Interviewer: What surface of the target does this nanobody cover?

Designer: A mostly helical face of the PTS system lactose-specific EIIA component from Bacillota, where hydrophobic side chains lie among glutamates. Every verdict on binding comes from a prediction, and the structures too are computed rather than measured.

Interviewer: The target sequence is: MTREELELTTIEIVAFAGDARSKYLGALEAANKGDFNKAEELIEEGNECIQEAHKTQTSMIQAEAAGEKIDVGFLVVHAQDHLMTVMLLRDLVKNFINLYKKCN

The starting nanobody, our first baseline, is: ELQLVESGGGLVQAGGSLTVSCAASGFTVSTSTMGWSRQAPGKERELVAGIARGGTTWYADTVKGRFTISRDNAKNTLYLQMNSLKPEDTAMYYCARMVAIEIGPPPFKFYWGQGTQVTVSG

Predicted structure:
Amino acid sequence: MTREELELTTIEIVAFAGDARSKYLGALEAANKGDFNKAEELIEEGNECIQEAHKTQTSMIQAEAAGEKIDVGFLVVHAQDHLMTVMLLRDLVKNFINLYKKCN
Amino acid sequence: ELQLVESGGGLVQAGGSLTVSCAASGFTVSTSTMGWSRQAPGKERELVAGIARGGTTWYADTVKGRFTISRDNAKNTLYLQMNSLKPEDTAMYYCARMVAIEIGPPPFKFYWGQGTQVTVSG
Repeated sequence: MTREELELTTIEIVAFAGDARSKYLGALEAANKGDFNKAEELIEEGNECIQEAHKTQTSMIQAEAAGEKIDVGFLVVHAQDHLMTVMLLRDLVKNFINLYKKCN
Repeated sequence: ELQLVESGGGLVQAGGSLTVSCAASGFTVSTSTMGWSRQAPGKERELVAGIARGGTTWYADTVKGRFTISRDNAKNTLYLQMNSLKPEDTAMYYCARMVAIEIGPPPFKFYWGQGTQVTVSG
């Protein structure tokens, strides 16, 4: 893949990861106010965003496995950092929701 | 029939402003990750601005704070507003589109328009 192609691809990963982060943080805010139906809706939307980012990541792995050269630089690492941090947030958000339910 | 047609290039003095446009057909601009690339004489093509499907924007460090990417879904057009132009911004500017596909390696397709020339004098 060219540098330009990698940049366009990583923009999509960062954008979907950012959208997912916003949905999960919004879900925590809704749960803090006791609106657990809204919280669950936002979690589902965040999961859809992560799925899109993960598809793009998988496509990069498939391209490398097929013999394409992927120049792993700070651009690609930055995109992975966004995706990995939001995947951690996804894993924790349900625990936070459960804590809010016990407090309300 | 997928097409990207750039326009709005021209000659501008250093410090000036210019907006370039990309009219899209065959798809809706909001359904793809899109961007603006440029190629100066003797240099490699570089992406200077991008906009994801959800509206999140990205800028290369060399243009951050000076360039603004946007889109108008009603006109199906992508824009690049360029302010505080410098002679080093002189380049052919290309509209770019990325489409994820599920078949074959690579699982992406990339599309570019013909380009519009931006020349910054001074």

How do they meet?

Designer: Numbering sequentially along each chain, without an antibody scheme, CDR1 reaches target E12, and CDR2 covers I11, E12, A15, F16 and E52. CDR3 lies over the target's N-terminal stretch and the helix from T56 to A63, while the framework meets E4, E7 and L8. All edits are to the binder.

Interviewer: Does R53S reduce how well the binder holds the target?

Designer: Yes, the predicted hold is greatly reduced. In CDR2, R53 forms salt bridges with target E12 and E52 and rests against F16. Serine has neither the charge nor the reach for that, which probably explains why the mutant cannot be placed with confidence.

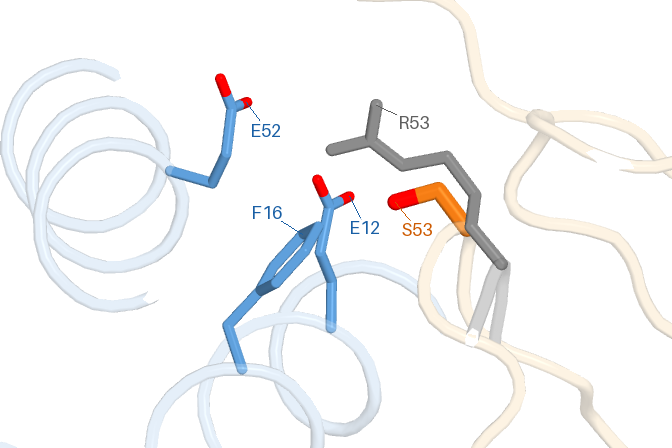
R53S near target E12, F16 and E52, with the old side chain gray, the new one orange and target residues blue. Here and below, any dashes link polar atoms that lie close in one sampled model; some don't hold up in repeat predictions, and the text doesn't count them.

Interviewer: Does A96Y undermine what the baseline does well?

Designer: Yes, it severely undermines predicted binding. A96, at the base of CDR3, only grazes target E4 and L8. No reliable pose emerges with tyrosine, so I infer that there is too little room for a ring.

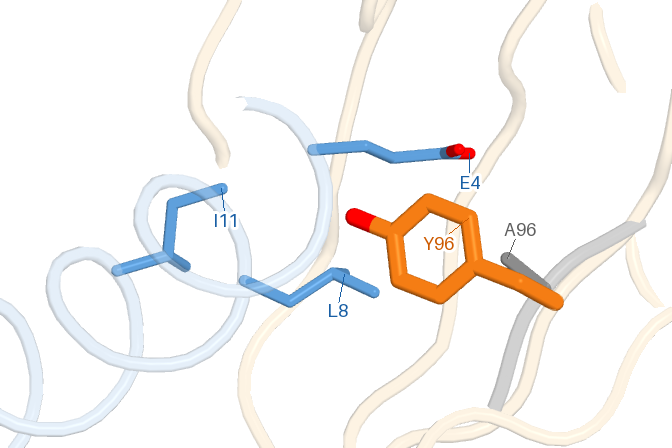
A96Y laid onto the baseline pose, with target E4, L8 and I11.

Interviewer: Is the G35A mutant a better binder than the baseline?

Designer: No, it is predicted to be poorer. G35 in CDR1 just brushes target L8. Alanine adds only a methyl group, yet the pose becomes uncertain, suggesting that glycine's lack of a side chain lets the target helix come close.

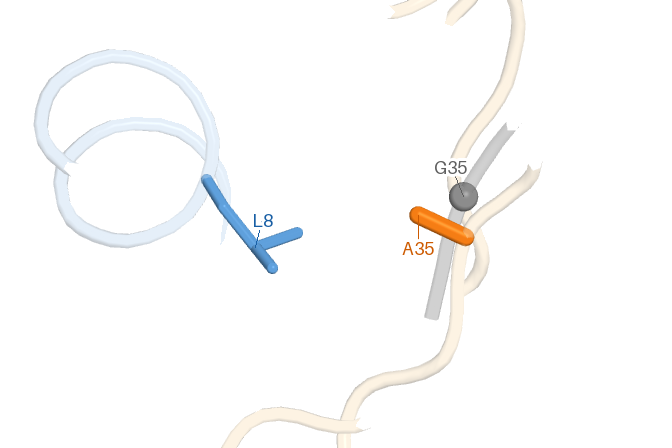
G35A beside target L8.

Interviewer: Describe the predicted consequence of F110N.

Designer: Decline, and a large one. F110 in CDR3 nestles against target M1, E5 and L8. Asparagine is smaller and polar, probably a poor substitute for a ring covering nonpolar atoms, and the mutant has no dependable placement.

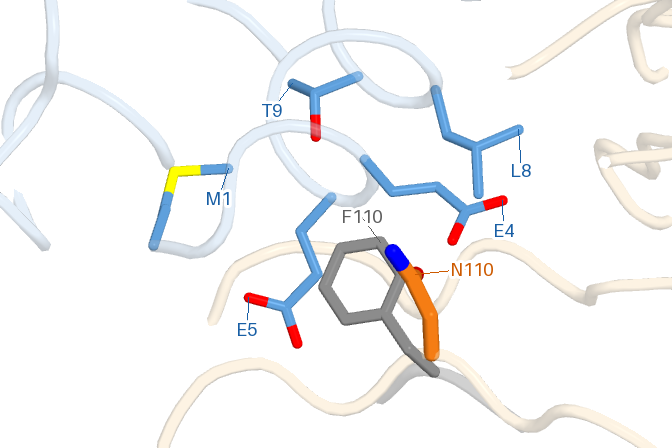
F110N with target M1, E5 and L8 among its neighbours.

Interviewer: Does R53M improve binding?

Designer: No, it makes predicted binding worse, though less drastically than serine. The pose is unresolved, but methionine's long chain might preserve some packing on target F16. It cannot form salt bridges with E12 and E52, so both length and charge appear to matter.

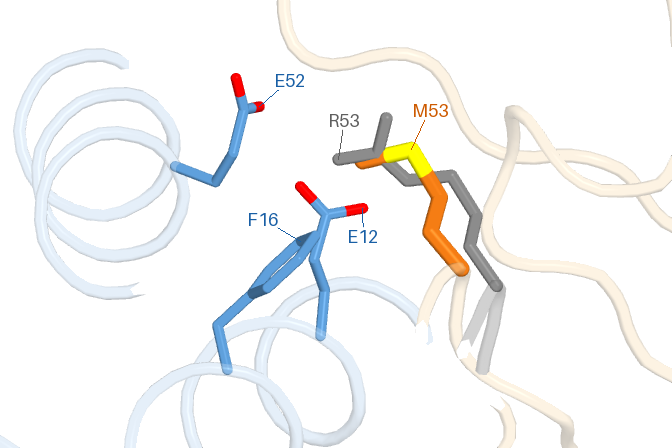
R53M with target E12, F16 and E52.

Interviewer: Say whether F110R hurts or helps.

Designer: It hurts, according to the prediction. A positive charge might seem suited to nearby target E5, but it replaces the ring that also covers M1 and L8. No convincing pose results, and charge apparently cannot repay the lost hydrophobic packing.

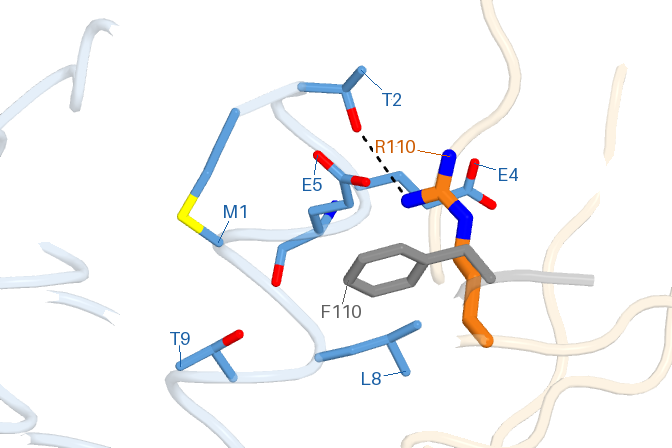
F110R near target M1, E4, E5 and L8.

Interviewer: Does G50F loosen the binder's hold?

Designer: Yes, the computed hold is far weaker. G50 in CDR2 makes only glancing contact with target I11. The mutant's placement is uncertain; a phenyl ring here probably props the surfaces apart, however well its chemistry matches isoleucine.

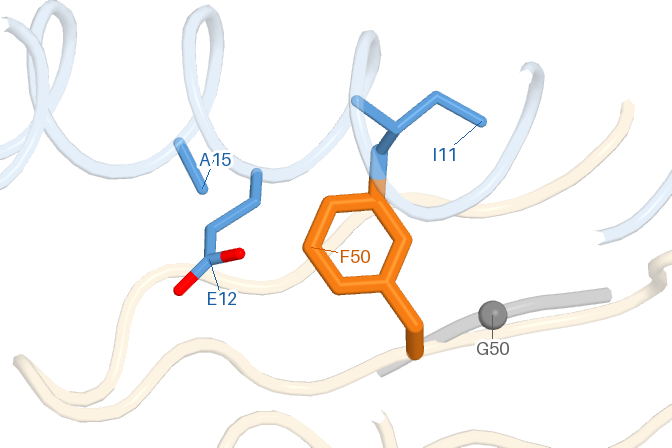
G50F with target I11, E12 and A15.

Interviewer: Does G50M undermine the baseline's binding?

Designer: Yes, the predicted loss is again large, with no trustworthy pose. Methionine can bend where a ring cannot, so this suggests that the space facing target I11 is too tight even for flexible bulk.

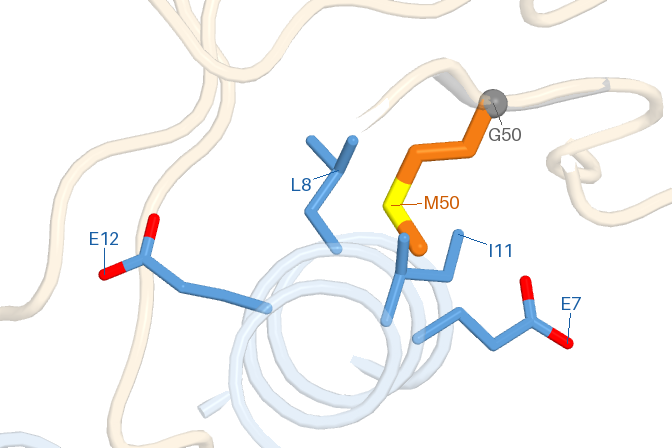
G50M laid onto the baseline pose, with target E7, L8, I11 and E12.

Interviewer: Is the F110K version the better binder?

Designer: No, it is expected to be much poorer, and it cannot be reliably positioned. Like asparagine and arginine, lysine removes the ring from target M1, E5 and L8. Arginine's milder loss may reflect its flat end group imitating a ring, but no contacts establish that.

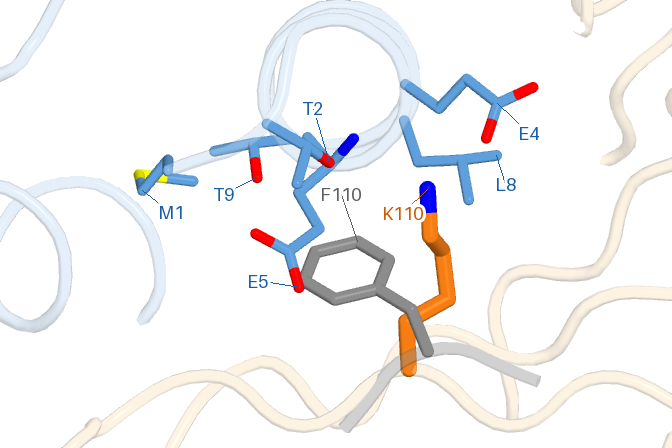
F110K near target M1, E4, E5 and L8.

Interviewer: What is predicted for T33N?

Designer: Decline. T33 in CDR1 hydrogen-bonds to target E12. Asparagine can also donate a hydrogen bond, but its polar group sits farther from the backbone. With the mutant's pose in doubt, I can only infer that threonine's geometry fits better.

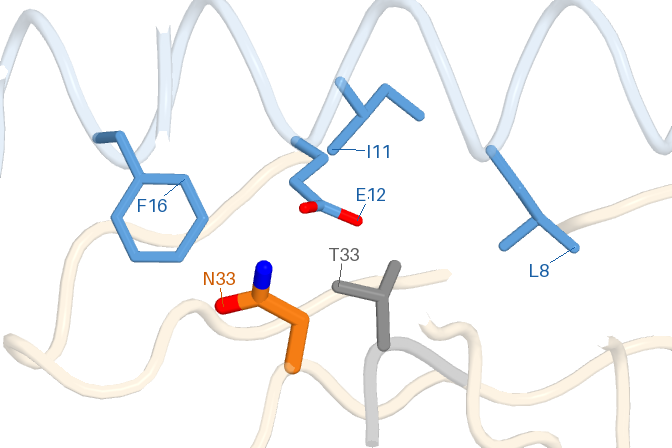
T33N with target L8, I11, E12 and F16.

Interviewer: Does P106S improve binding?

Designer: No, it is roughly neutral in the prediction. Neither proline nor serine at this CDR3 position keeps a consistent contact with the target, and the loop seems not to need this proline's rigidity. The starting design remains the baseline.

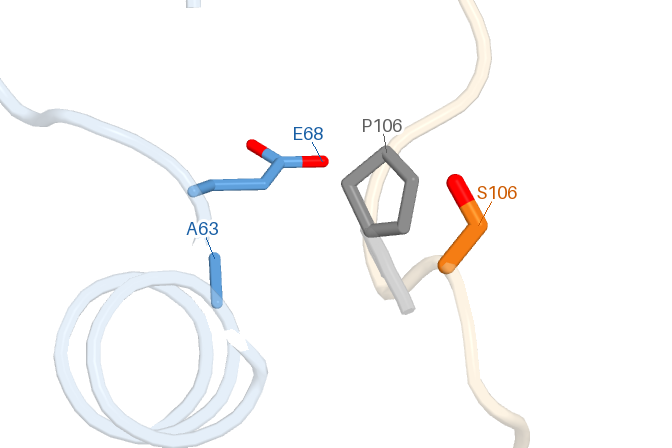
P106S with target A63 and E68.

Interviewer: Does G35F hurt or help?

Designer: It hurts predicted binding badly, more than alanine does at the same position. Glycine only skims target L8, and with phenylalanine no credible pose is found. The larger side chain brings the larger loss, which fits the idea that there is almost no spare room between this part of the binder and the target helix.

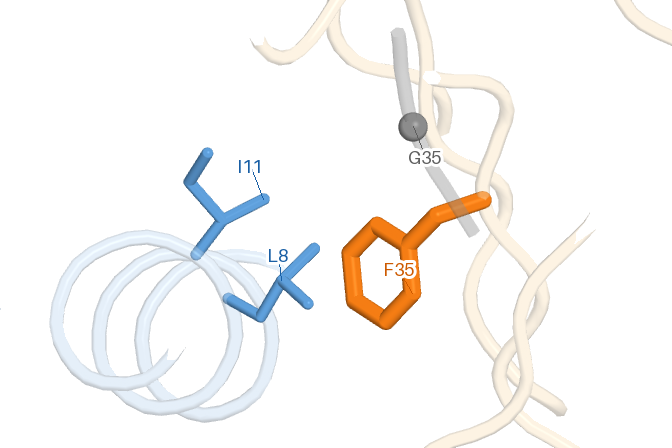
G35F with target L8 and I11.

Interviewer: Does A100R reduce the binder's hold on the target?

Designer: No, the predicted hold becomes firmer, and this mutant is now the baseline. A100 in CDR3 has no lasting target contact, whereas arginine forms salt bridges with target E12 and E52, lies against K55 and T56, and hydrogen-bonds to T56. These are the same two glutamates that binder R53 engages, so the acidic patch seems able to take a second positive partner. Those gains apparently outweigh the nearby positive charge of target K55 and the loss of the salt bridge between binder R45 and target E4.

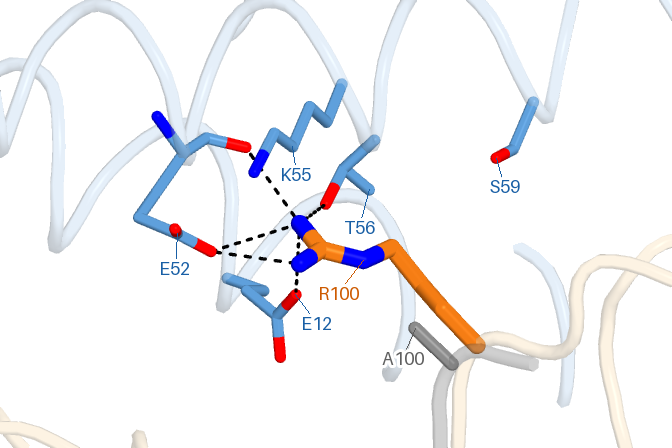
A100R with target E12, E52, K55, T56 and S59.

Interviewer: Does F108Y undermine what this new baseline does well?

Designer: Yes, it undermines the modelled binding, so the edit is dropped. F108 in CDR3 sits among target M1, T9, T56, S59 and M60. Tyrosine keeps only M1 from that group, touching A63 and hydrogen-bonding to E68 instead. Its hydroxyl is probably hard to bury in the original site, so the ring settles elsewhere. Binder R45 regains its salt bridge with target E4, and binder M98 picks up target T9, but these do not appear to make up the difference.

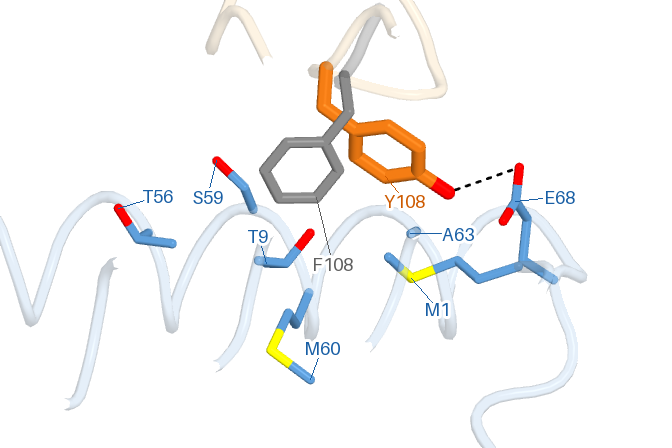
F108Y with target M1, T9, T56, S59, M60, A63 and E68.

Interviewer: Is the F108L mutant a better binder than the baseline?

Designer: Yes, it is predicted to be the better binder, and the edit joins A100R in the baseline. Leucine stays against target M1 and S59 but gives up the ring's contacts with T9, T56 and M60. Meanwhile, binder M98 gains contact with target T9, and binder P107 with target Q62. Leucine's own contacts do not explain the improvement. My inference is that a smaller side chain that is still nonpolar lets the rest of CDR3 settle more snugly, whereas tyrosine adds both size and polarity.

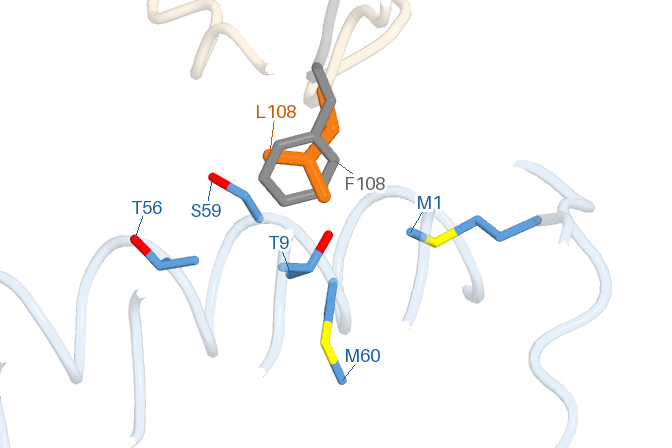
F108L with target M1, T9, T56, S59 and M60.

Interviewer: Give me a verdict on the predicted effect of G54N on binding.

Designer: Improvement, so the edit is kept. G54 in CDR2 makes only faint contact with target F16. Asparagine rests against both A15 and F16 and forms a hydrogen bond to the backbone of A15. Unlike the binder's glycines at 35 and 50, this one seems to have free space beside it, along with a polar partner that a short amide can reach.

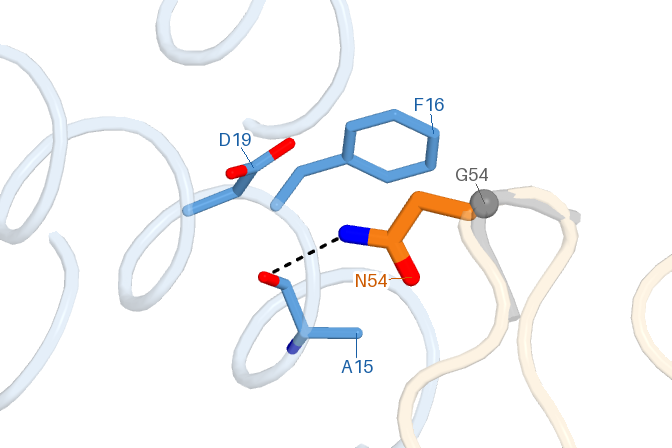
G54N with target A15, F16 and D19.

Interviewer: Which design comes out best overall?

Designer: The one carrying A100R+F108L+G54N. It is predicted to bind far better than the starting nanobody, and its interface is modelled with confidence. In that model, binder R45 again pairs with target E4, and binder L108 touches target M60 as well as M1 and S59.

Its sequence is: ELQLVESGGGLVQAGGSLTVSCAASGFTVSTSTMGWSRQAPGKERELVAGIARNGTTWYADTVKGRFTISRDNAKNTLYLQMNSLKPEDTAMYYCARMVRIEIGPPPLKFYWGQGTQVTVSG

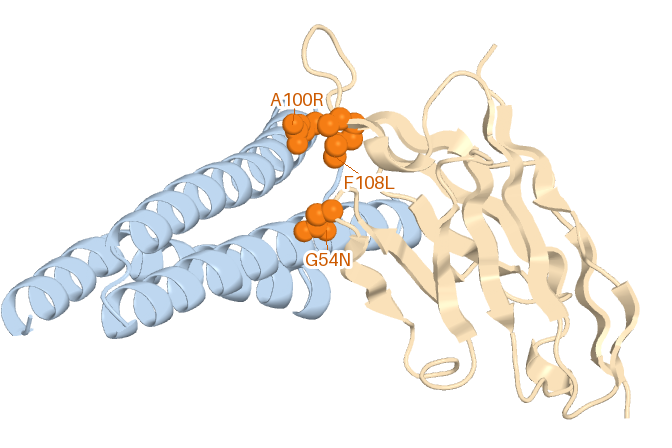
The whole final complex, with the target pale blue, the binder pale orange and the side chains of A100R+F108L+G54N as orange spheres.

Interviewer: So what does this target want from a binder?

Designer: The predictions favor long, positively charged side chains facing target E12 and E52, supplied by arginines at binder positions 53 and 100. Around them, they favor short polar residues with the right reach: threonine at 33 for target E12, and asparagine at 54 for the backbone of target A15. In CDR3, they favor nonpolar packing, with phenylalanine at 110 over target M1, E5 and L8, and leucine at 108 against target M1, S59 and M60.

They also favor leaving room for the helix that carries target L8 and I11, which means glycine at binder positions 35 and 50 and alanine at 96. Those residues hardly touch the target, yet every enlargement tried there lowers predicted binding. The other things to avoid are removing the charge at 53, putting a polar or charged side chain at 110, and adding a hydroxyl to the ring at 108.